Mutating a minibinder against a DUF4174 domain-containing protein

The target is a DUF4174 domain-containing protein from Pirellulaceae: MDRSARCILYETHPYWAPRLRAVAPMSAGFIEARIASEVDKLLAEESDRLLLIALRQAMSASQCAARLRQAAQAHVRWPNCQVLLLLDEEMEAWHHASFEMGSGLVFIGSQAVPRLAKTIDRLLKAFPSSEETTEVQDPLDWLPW

The starting binder is a three-helix design of 87 residues: MSNMEKLDILMKNYMDFMVRMYAEAKTASDEEYEEIMDKIYEHQKKSKESFSKVLKELNKEELKEFKKRAKSFAKQALEQMDKIERR

This is the structural model for those sequences.
Amino acid sequence: MDRSARCILYETHPYWAPRLRAVAPMSAGFIEARIASEVDKLLAEESDRLLLIALRQAMSASQCAARLRQAAQAHVRWPNCQVLLLLDEEMEAWHHASFEMGSGLVFIGSQAVPRLAKTIDRLLKAFPSSEETTEVQDPLDWLPW
Amino acid sequence: MSNMEKLDILMKNYMDFMVRMYAEAKTASDEEYEEIMDKIYEHQKKSKESFSKVLKELNKEELKEFKKRAKSFAKQALEQMDKIERR
Repeated sequence: MDRSARCILYETHPYWAPRLRAVAPMSAGFIEARIASEVDKLLAEESDRLLLIALRQAMSASQCAARLRQAAQAHVRWPNCQVLLLLDEEMEAWHHASFEMGSGLVFIGSQAVPRLAKTIDRLLKAFPSSEETTEVQDPLDWLPW
Repeated sequence: MSNMEKLDILMKNYMDFMVRMYAEAKTASDEEYEEIMDKIYEHQKKSKESFSKVLKELNKEELKEFKKRAKSFAKQALEQMDKIERR
């Protein structure tokens, strides 16, 4: 696991992770976390991160609410952390709550993956430690890492 | 063996590995999941090294062809990952 990656993907089952790895240009690494305490530990070590929190169709309403509370608490505790909410296509009803609890960045359904990947790359470039960007595409970045 | 043939083999081997890892990850315990992620990280690191060696040898024509194949490969990869999710 590349623990230096600035992007944290929090999901119980690997749904978004393999899809993000499959989309080009997808060069930024991310850390896959399955439990809340792992997320908290990572944010305590470095808070300038993107936090992607998945809400899944199979989750109970109380589980979804808990993840939204985590998103809101993360934003308060770590103001530099950008929180993105990733919803299954069937979870439109959670859109409003997700928009209010996160950084206003909500992605719904797997068809949003290309736009999500592009948004991740854009937001990661805003971090000071990643200012050494190149304008020239690295051919490695054409592959689904 | 041509550079493009080498790249095709590398892409196939990488995808086969990733499909296997994510299929295993669906039913993994928290501890097994961490081990799978470590395997993915190490394999990606080694694969990037292997790809870089071949990519450095490509001329302009080959690089354009690789871009087309990589785009097609990424599309196939997304389809493969969708199949893993359906159970």

The target site includes a largely hydrophobic tail from P139 to W145, a loop from T12 to Y15, a stretch from R56 to Q63, and charged residues such as R19, E32 and R34. All structures and binding effects described here are computed, not measured. Each step mutates the parent, meaning the best design so far. Mutations always refer to the binder, which starts out with no reliably predicted position on the target.

Step 1 combines Y22K, K67P and A70E, and for this variant we'd expect weaker binding than the parent's. Neither design docks convincingly, so contacts cannot explain the result. Proline tends to break helices and may disturb helix 3, but its effect is not isolated.

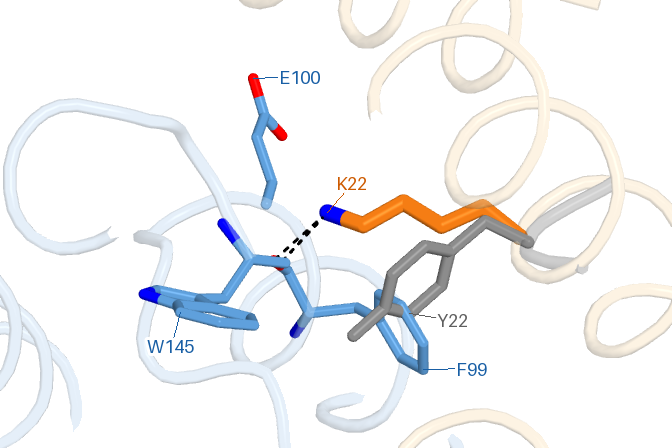
Y22K is shown near target F99, E100 and W145, with the old binder laid onto the new pose, the old side chain gray, the new one orange and target residues blue. Only one of the repeated predictions is pictured each time, with dashes for its possible hydrogen bonds; the text follows the consensus of the predictions, so the two can differ.

Step 2 makes A74T, and predicted binding improves greatly. The binder now has a well-defined pose, in which T74 on helix 3 hydrogen-bonds to the backbone of target W142 and rests against target P144. Threonine offers both a hydroxyl and a methyl group, which plausibly suits a backbone polar group next to a proline ring. This variant becomes the parent.

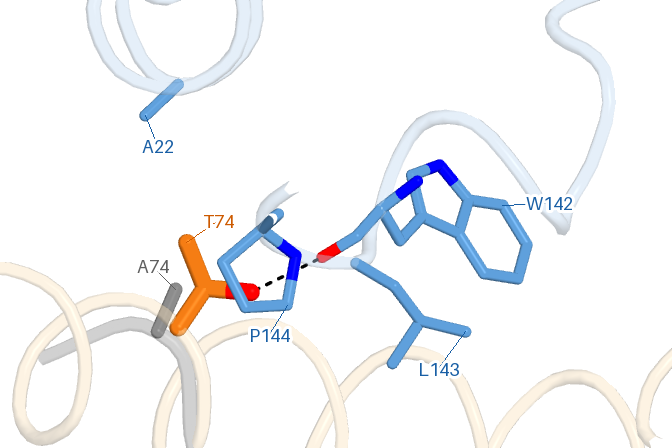
A74T is shown with target W142, L143 and P144, the old binder laid onto the new pose.

Under T74V, in step 3, interaction with the target is predicted to be strongly disfavoured. Where threonine engages target W142 and P144, valine leaves the whole pose uncertain. The two side chains are nearly the same shape, but valine has no hydroxyl. Since alanine also lacks one, the hydrogen bond is the likely reason threonine works. T74 stays.

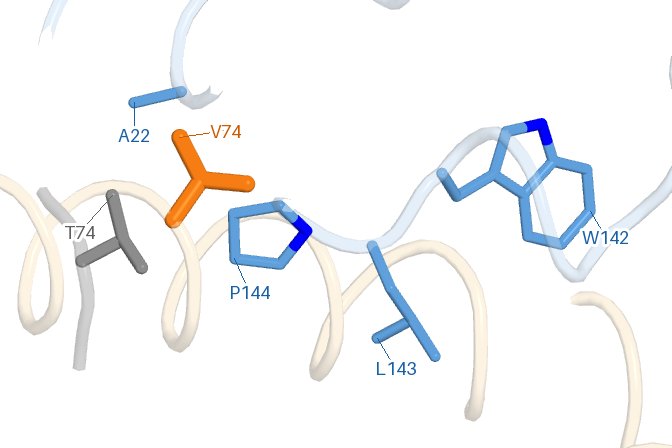
T74V is shown with target W142, L143 and P144.

Given E42Q in step 4, the model expects diminished binding. Neither side chain at this helix 2 position keeps in touch with the target, so the contacts do not explain the loss. The parent keeps E42.

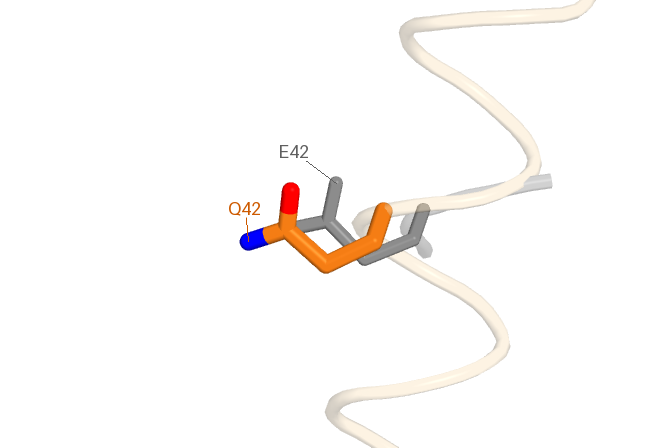
E42Q is shown with no target residue near enough to draw.

Step 5 brings together M37G, D38K and M81Q, for which we'd expect much stronger binding than the parent's. On helix 2, M37 lies against target T12 and H13, whereas glycine only grazes target T12, R34 and I35. D38K gives up a salt bridge to target R34 for a faint contact with target I35. On helix 3, M81 hardly reaches target R19, while Q81 hydrogen-bonds to the backbone of target P14.

The interface also shifts elsewhere. Binder M18 takes over from binder I40 against target P14, binder M21 gains a backbone hydrogen bond to target H13, and binder D30 hydrogen-bonds to target S60. Less bulk at position 37 may let the helices settle while the glutamine amide adds an anchor, though no single mutation can be credited. All three pass into the new parent.

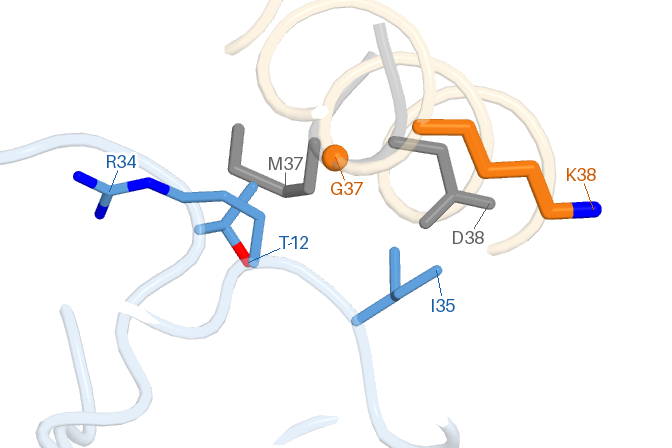
M37G and D38K are shown with target T12, R34 and I35, the old binder laid onto the new pose.

Step 6 makes K67Q, and computed binding is essentially unaffected. Both side chains lean on target W142 from helix 3, which suggests that their carbon stems matter more than the charge at the tip. The parent is retained.

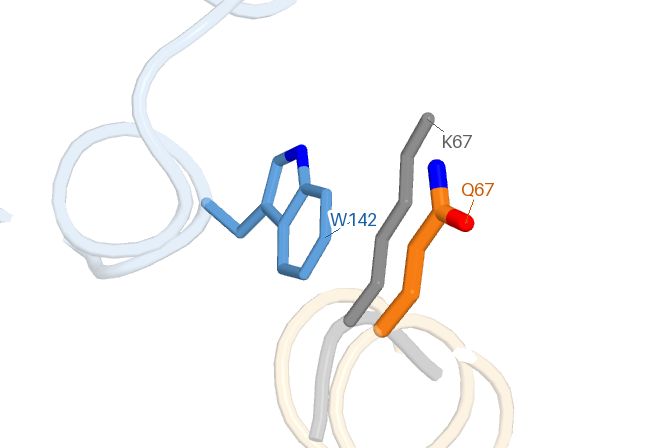
K67Q is shown beside target W142.

Under K48Y, in step 7, the modelled interaction is disfavoured. K48 on helix 2 forms a salt bridge with target E32 and lies along target L140 and W145, although it is also near the like charge of target R3. Tyrosine touches target M1 and W145 but loses E32 and L140. Lysine's flexible stem and positive tip seem the better match for this mixed surface, and K48 stays.

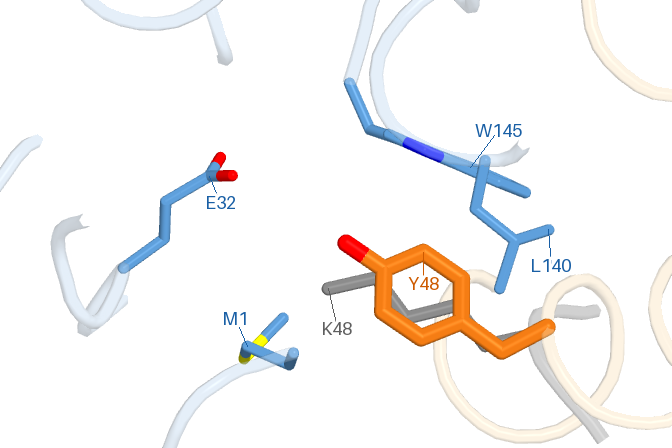
K48Y is shown with target M1, E32, L140 and W145.

Given K38N in step 8, the model expects binding to be about unaltered. Lysine and asparagine both merely brush target I35, so there is apparently little to gain or lose. The mutation is not kept.

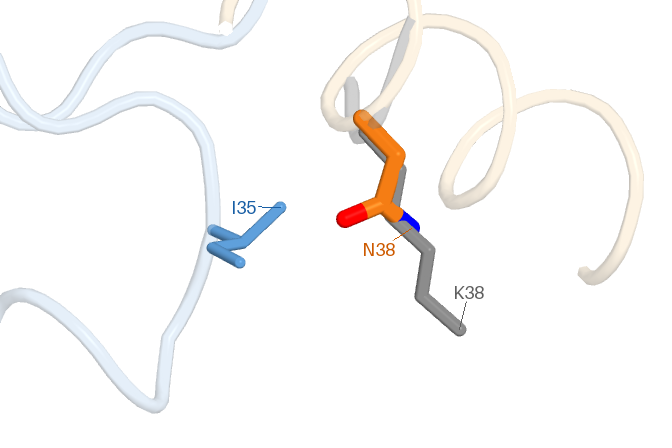
K38N is shown beside target I35.

For M21L, Y33K and E34D, in step 9, we'd expect binding on par with the parent's. L21 loses the backbone hydrogen bond to target H13. The Y33 ring covers target T12, M59 and Q63, while lysine meets target A58 instead. D34 trades a faint contact with target Q63 for a backbone hydrogen bond to target R34, and binder I40 and Y41 replace binder M18 against target P14. Gains and losses may cancel, and the parent stands.

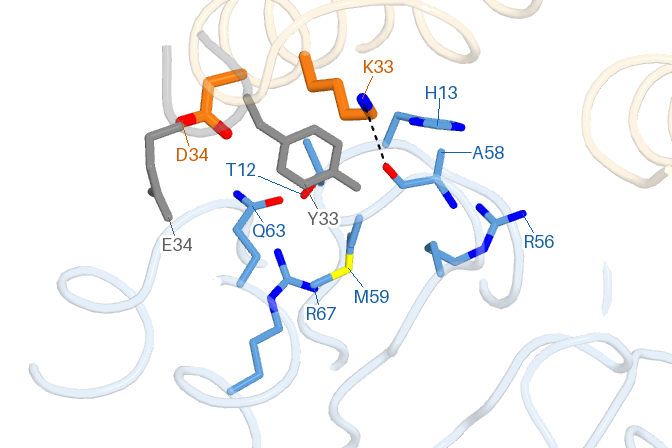
Y33K and E34D are shown with target T12, A58, M59 and Q63.

Step 10 introduces S52G, A70K and R86H, and predicted binding suffers badly. G52 loses a light touch on target L140, and H86, in a loop, picks up one on target E90. K70 keeps alanine's contact with target W142, reaches target L143 and hydrogen-bonds to the backbone of target D141. However, binder M11 and S47 come off the target's tail, and binder K48 loses its salt bridge. A long side chain at 70 may displace the tail, or glycine may loosen helix 2. The set is dropped.

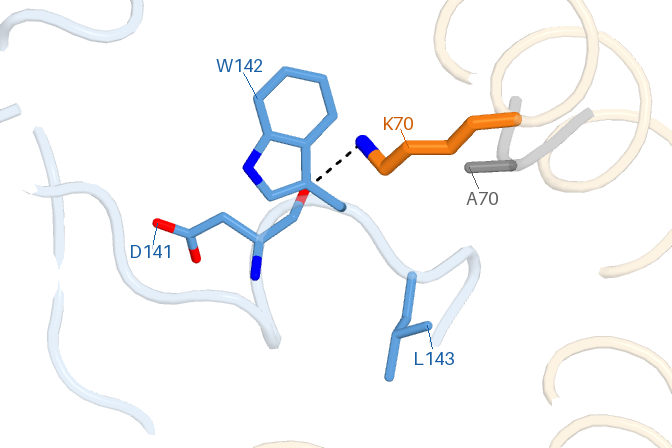
A70K is shown with target D141, W142 and L143.

Under A25E, E34R and I36V, in step 11, the interaction is predicted to be largely unaffected. E25 turns alanine's marginal contacts with target H13 and A58 into closer packing and a hydrogen bond to H13. Position 34 still skims target Q63, and position 36 target T12 and H13. The new bond may only repay the cost of stripping water from glutamate. The parent is unchanged.

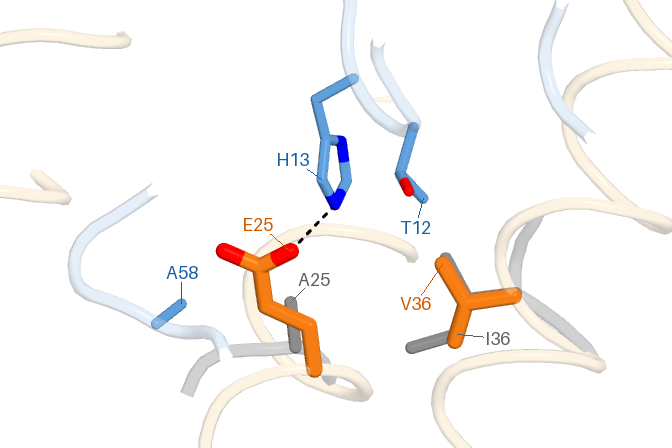
A25E and I36V are shown with target T12, H13 and A58.

Given Y33P, F51Y and F73L in step 12, the model expects greatly diminished binding. P33 retains target Q63 but loses target T12 and M59, and nearby binder D30 loses its hydrogen bonds to target S60 and Q63. Y51 keeps phenylalanine's contacts with target L140, L143 and W145, while L73 holds target P144 but no longer reaches L143. Distortion of helix 2 by proline and thinner packing on the tail are both plausible causes. None of the three is kept.

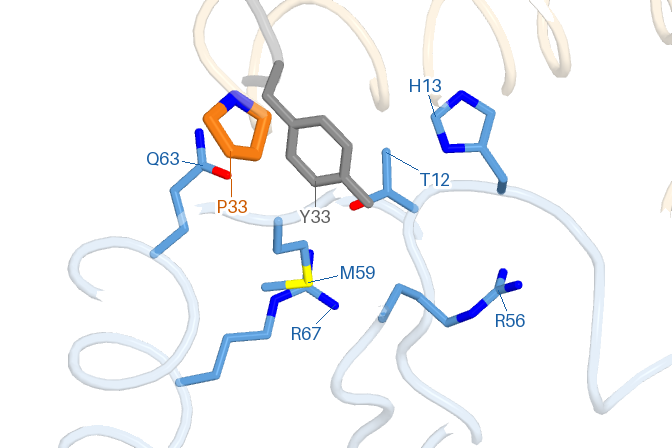
Y33P is shown with target T12, M59 and Q63.

For G37S, A70Q and E85R, in step 13, we'd expect far weaker binding than the parent's. S37 adds a hydrogen bond to target T12, Q70 adds one to the backbone of target W142, and R85 swaps a salt bridge with target R56 for bridges with target E89 and E90. Meanwhile binder M11, Q44 and S47 lose packing on the target's tail. This echoes step 10 and hints that enlarging A70 disturbs the tail, although that change is never tested alone. The parent stays.

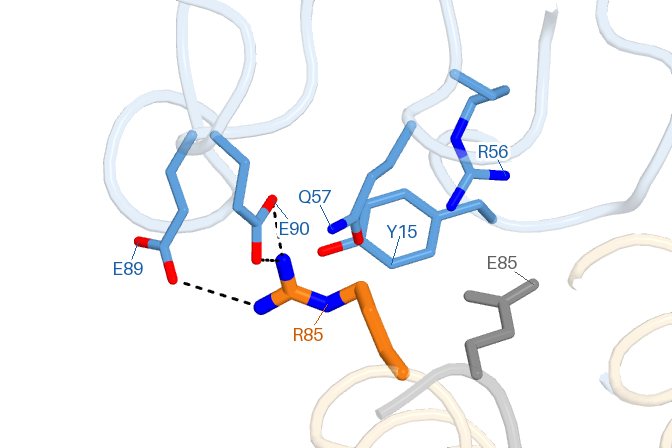
E85R is shown with target R56, E89 and E90.

Step 14 makes G37P, I40M and Y41F, all in helix 2, and computed binding suffers. P37 presses on target T12 and R34, and M40 keeps target H13 while exchanging R34 for P14. F41 loses tyrosine's contacts with target R34 and E38, and the salt bridge from binder K48 also goes. Proline may strain the helix, and the tyrosine hydroxyl may suit its charged neighbours. The variant is set aside.

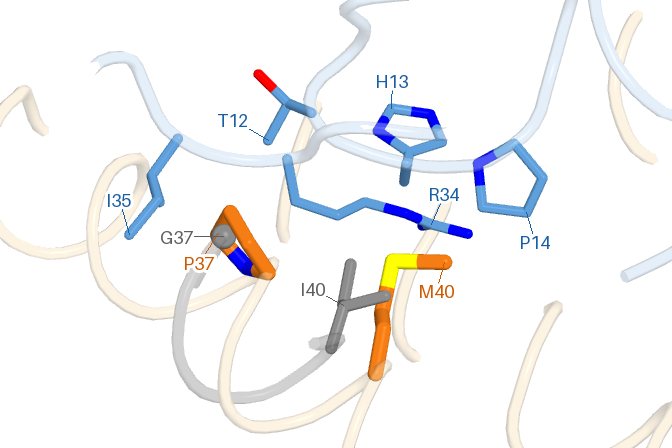
I40M and G37P are shown with target T12, H13, P14 and R34.

Under Y22F, K48L and K67Q, in step 15, the modelled interaction is heavily disfavoured. F22 on helix 1 still meets target H13, and Q67 still meets target W142. L48 preserves packing with target L140 and W145 but cannot pair with target E32. Because K67Q is neutral alone and K48Y also hurts, the lost salt bridge is the leading suspect, though Y22F may contribute. The parent is retained.

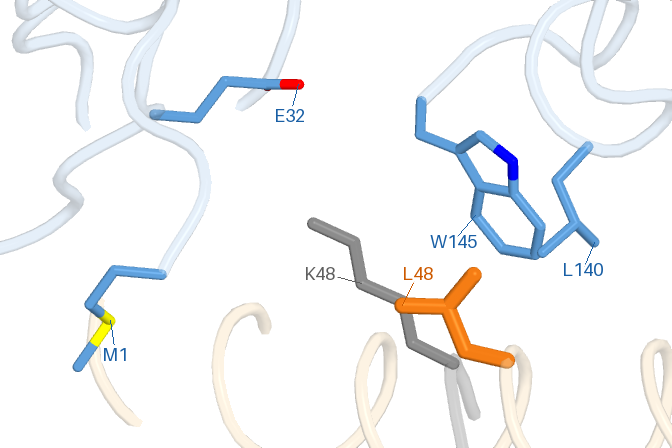
K48L is shown with target E32, L140 and W145.

Given K38L in step 16, the model expects little change in binding. Leucine sits more firmly against target I35 than lysine does, to no evident benefit. With charged, polar and hydrophobic residues faring alike, the position looks peripheral. K38 remains.

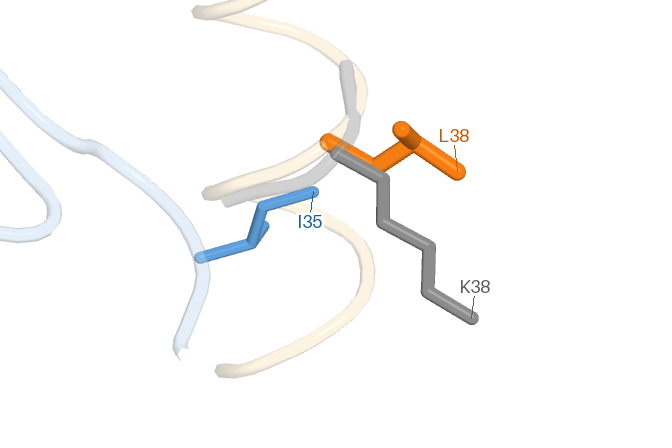
K38L is shown beside target I35.

For I40V, in step 17, we'd expect stronger binding than the parent's. Valine is one carbon smaller than isoleucine yet still contacts target H13 and R34. Elsewhere, binder Y14 gains packing and a hydrogen bond to the backbone at target P144, binder I36 closes on target T12, and binder M21 loses its bond to target H13. The smaller side chain may let the surrounding surfaces fit better. This variant becomes the parent.

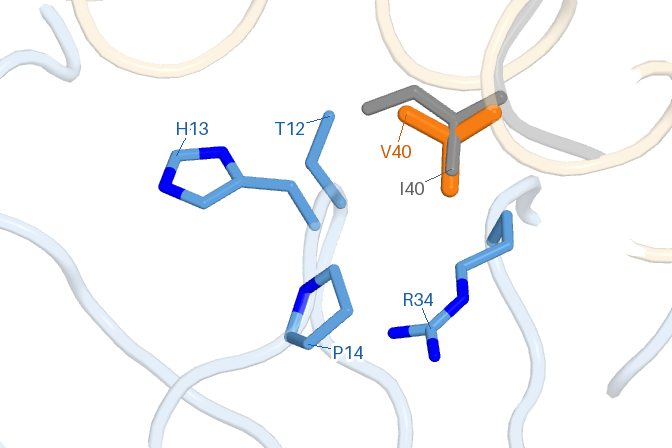
I40V is shown with target T12, H13, P14 and R34.

Step 18 applies G37M, Q81M and D82E, and predicted binding suffers severely. In the parent, G37 lies lightly against the target, Q81 hydrogen-bonds to target P14 and R19 and rests on target Y15, and D82 forms a salt bridge with target R19. The variant can no longer be placed reliably. It reverses two mutations from step 5, which supports the value of a small residue at 37, an amide at 81, or both, although D82E may share the blame. It is discarded.

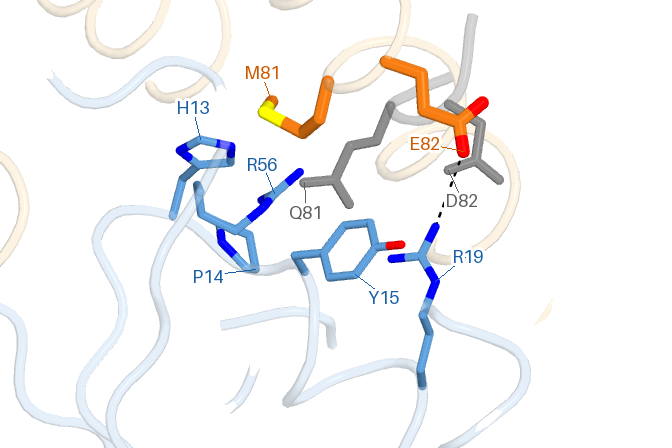
Q81M and D82E are shown with target P14, Y15 and R19.

The best design overall comes from step 17. It carries M37G, D38K, I40V, A74T and M81Q, has a confidently modelled interface, and is predicted to bind far better than the starting binder.

Its sequence is: MSNMEKLDILMKNYMDFMVRMYAEAKTASDEEYEEIGKKVYEHQKKSKESFSKVLKELNKEELKEFKKRAKSFTKQALEQQDKIERR

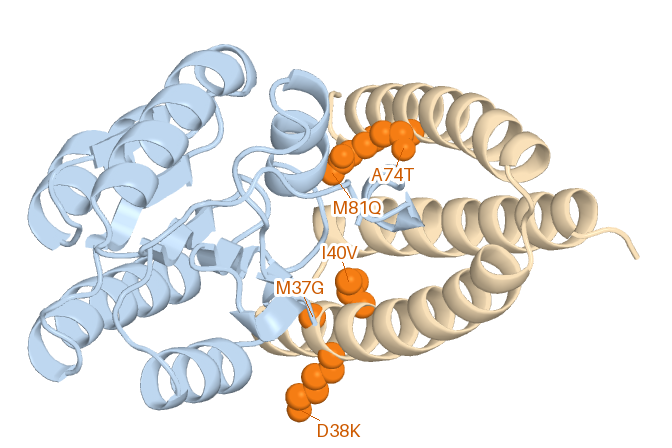
The whole final complex is shown with the target pale blue, the binder pale orange and side chains that differ from the start as orange spheres.

The predictions favour a binder that cradles the target's tail with hydrophobic and aromatic side chains, here M11, Y14, F51, L55, L63, F66 and F73, and pins its backbone with threonine at position 74. That threonine has the clearest support, followed by lysine at binder position 48, opposite target E32, and the compact valine at 40. Around the target's T12 to Y15 loop, they favour binder G37 and Q81, though these are only tested in groups. In the final model, binder D30 and Y33 cover the region around target Q63, while binder D82 and E85 pair with target R19 and R56.

Binder positions 38 and 67 tolerate the single substitutions tried. The predictions argue against removing the hydroxyl at 74, the positive charge at 48 or, for unexplained reasons, the glutamate at 42. Less directly, they disfavour prolines in the helices and residues larger than alanine at 70, where new hydrogen bonds come with lost packing elsewhere on the target's tail.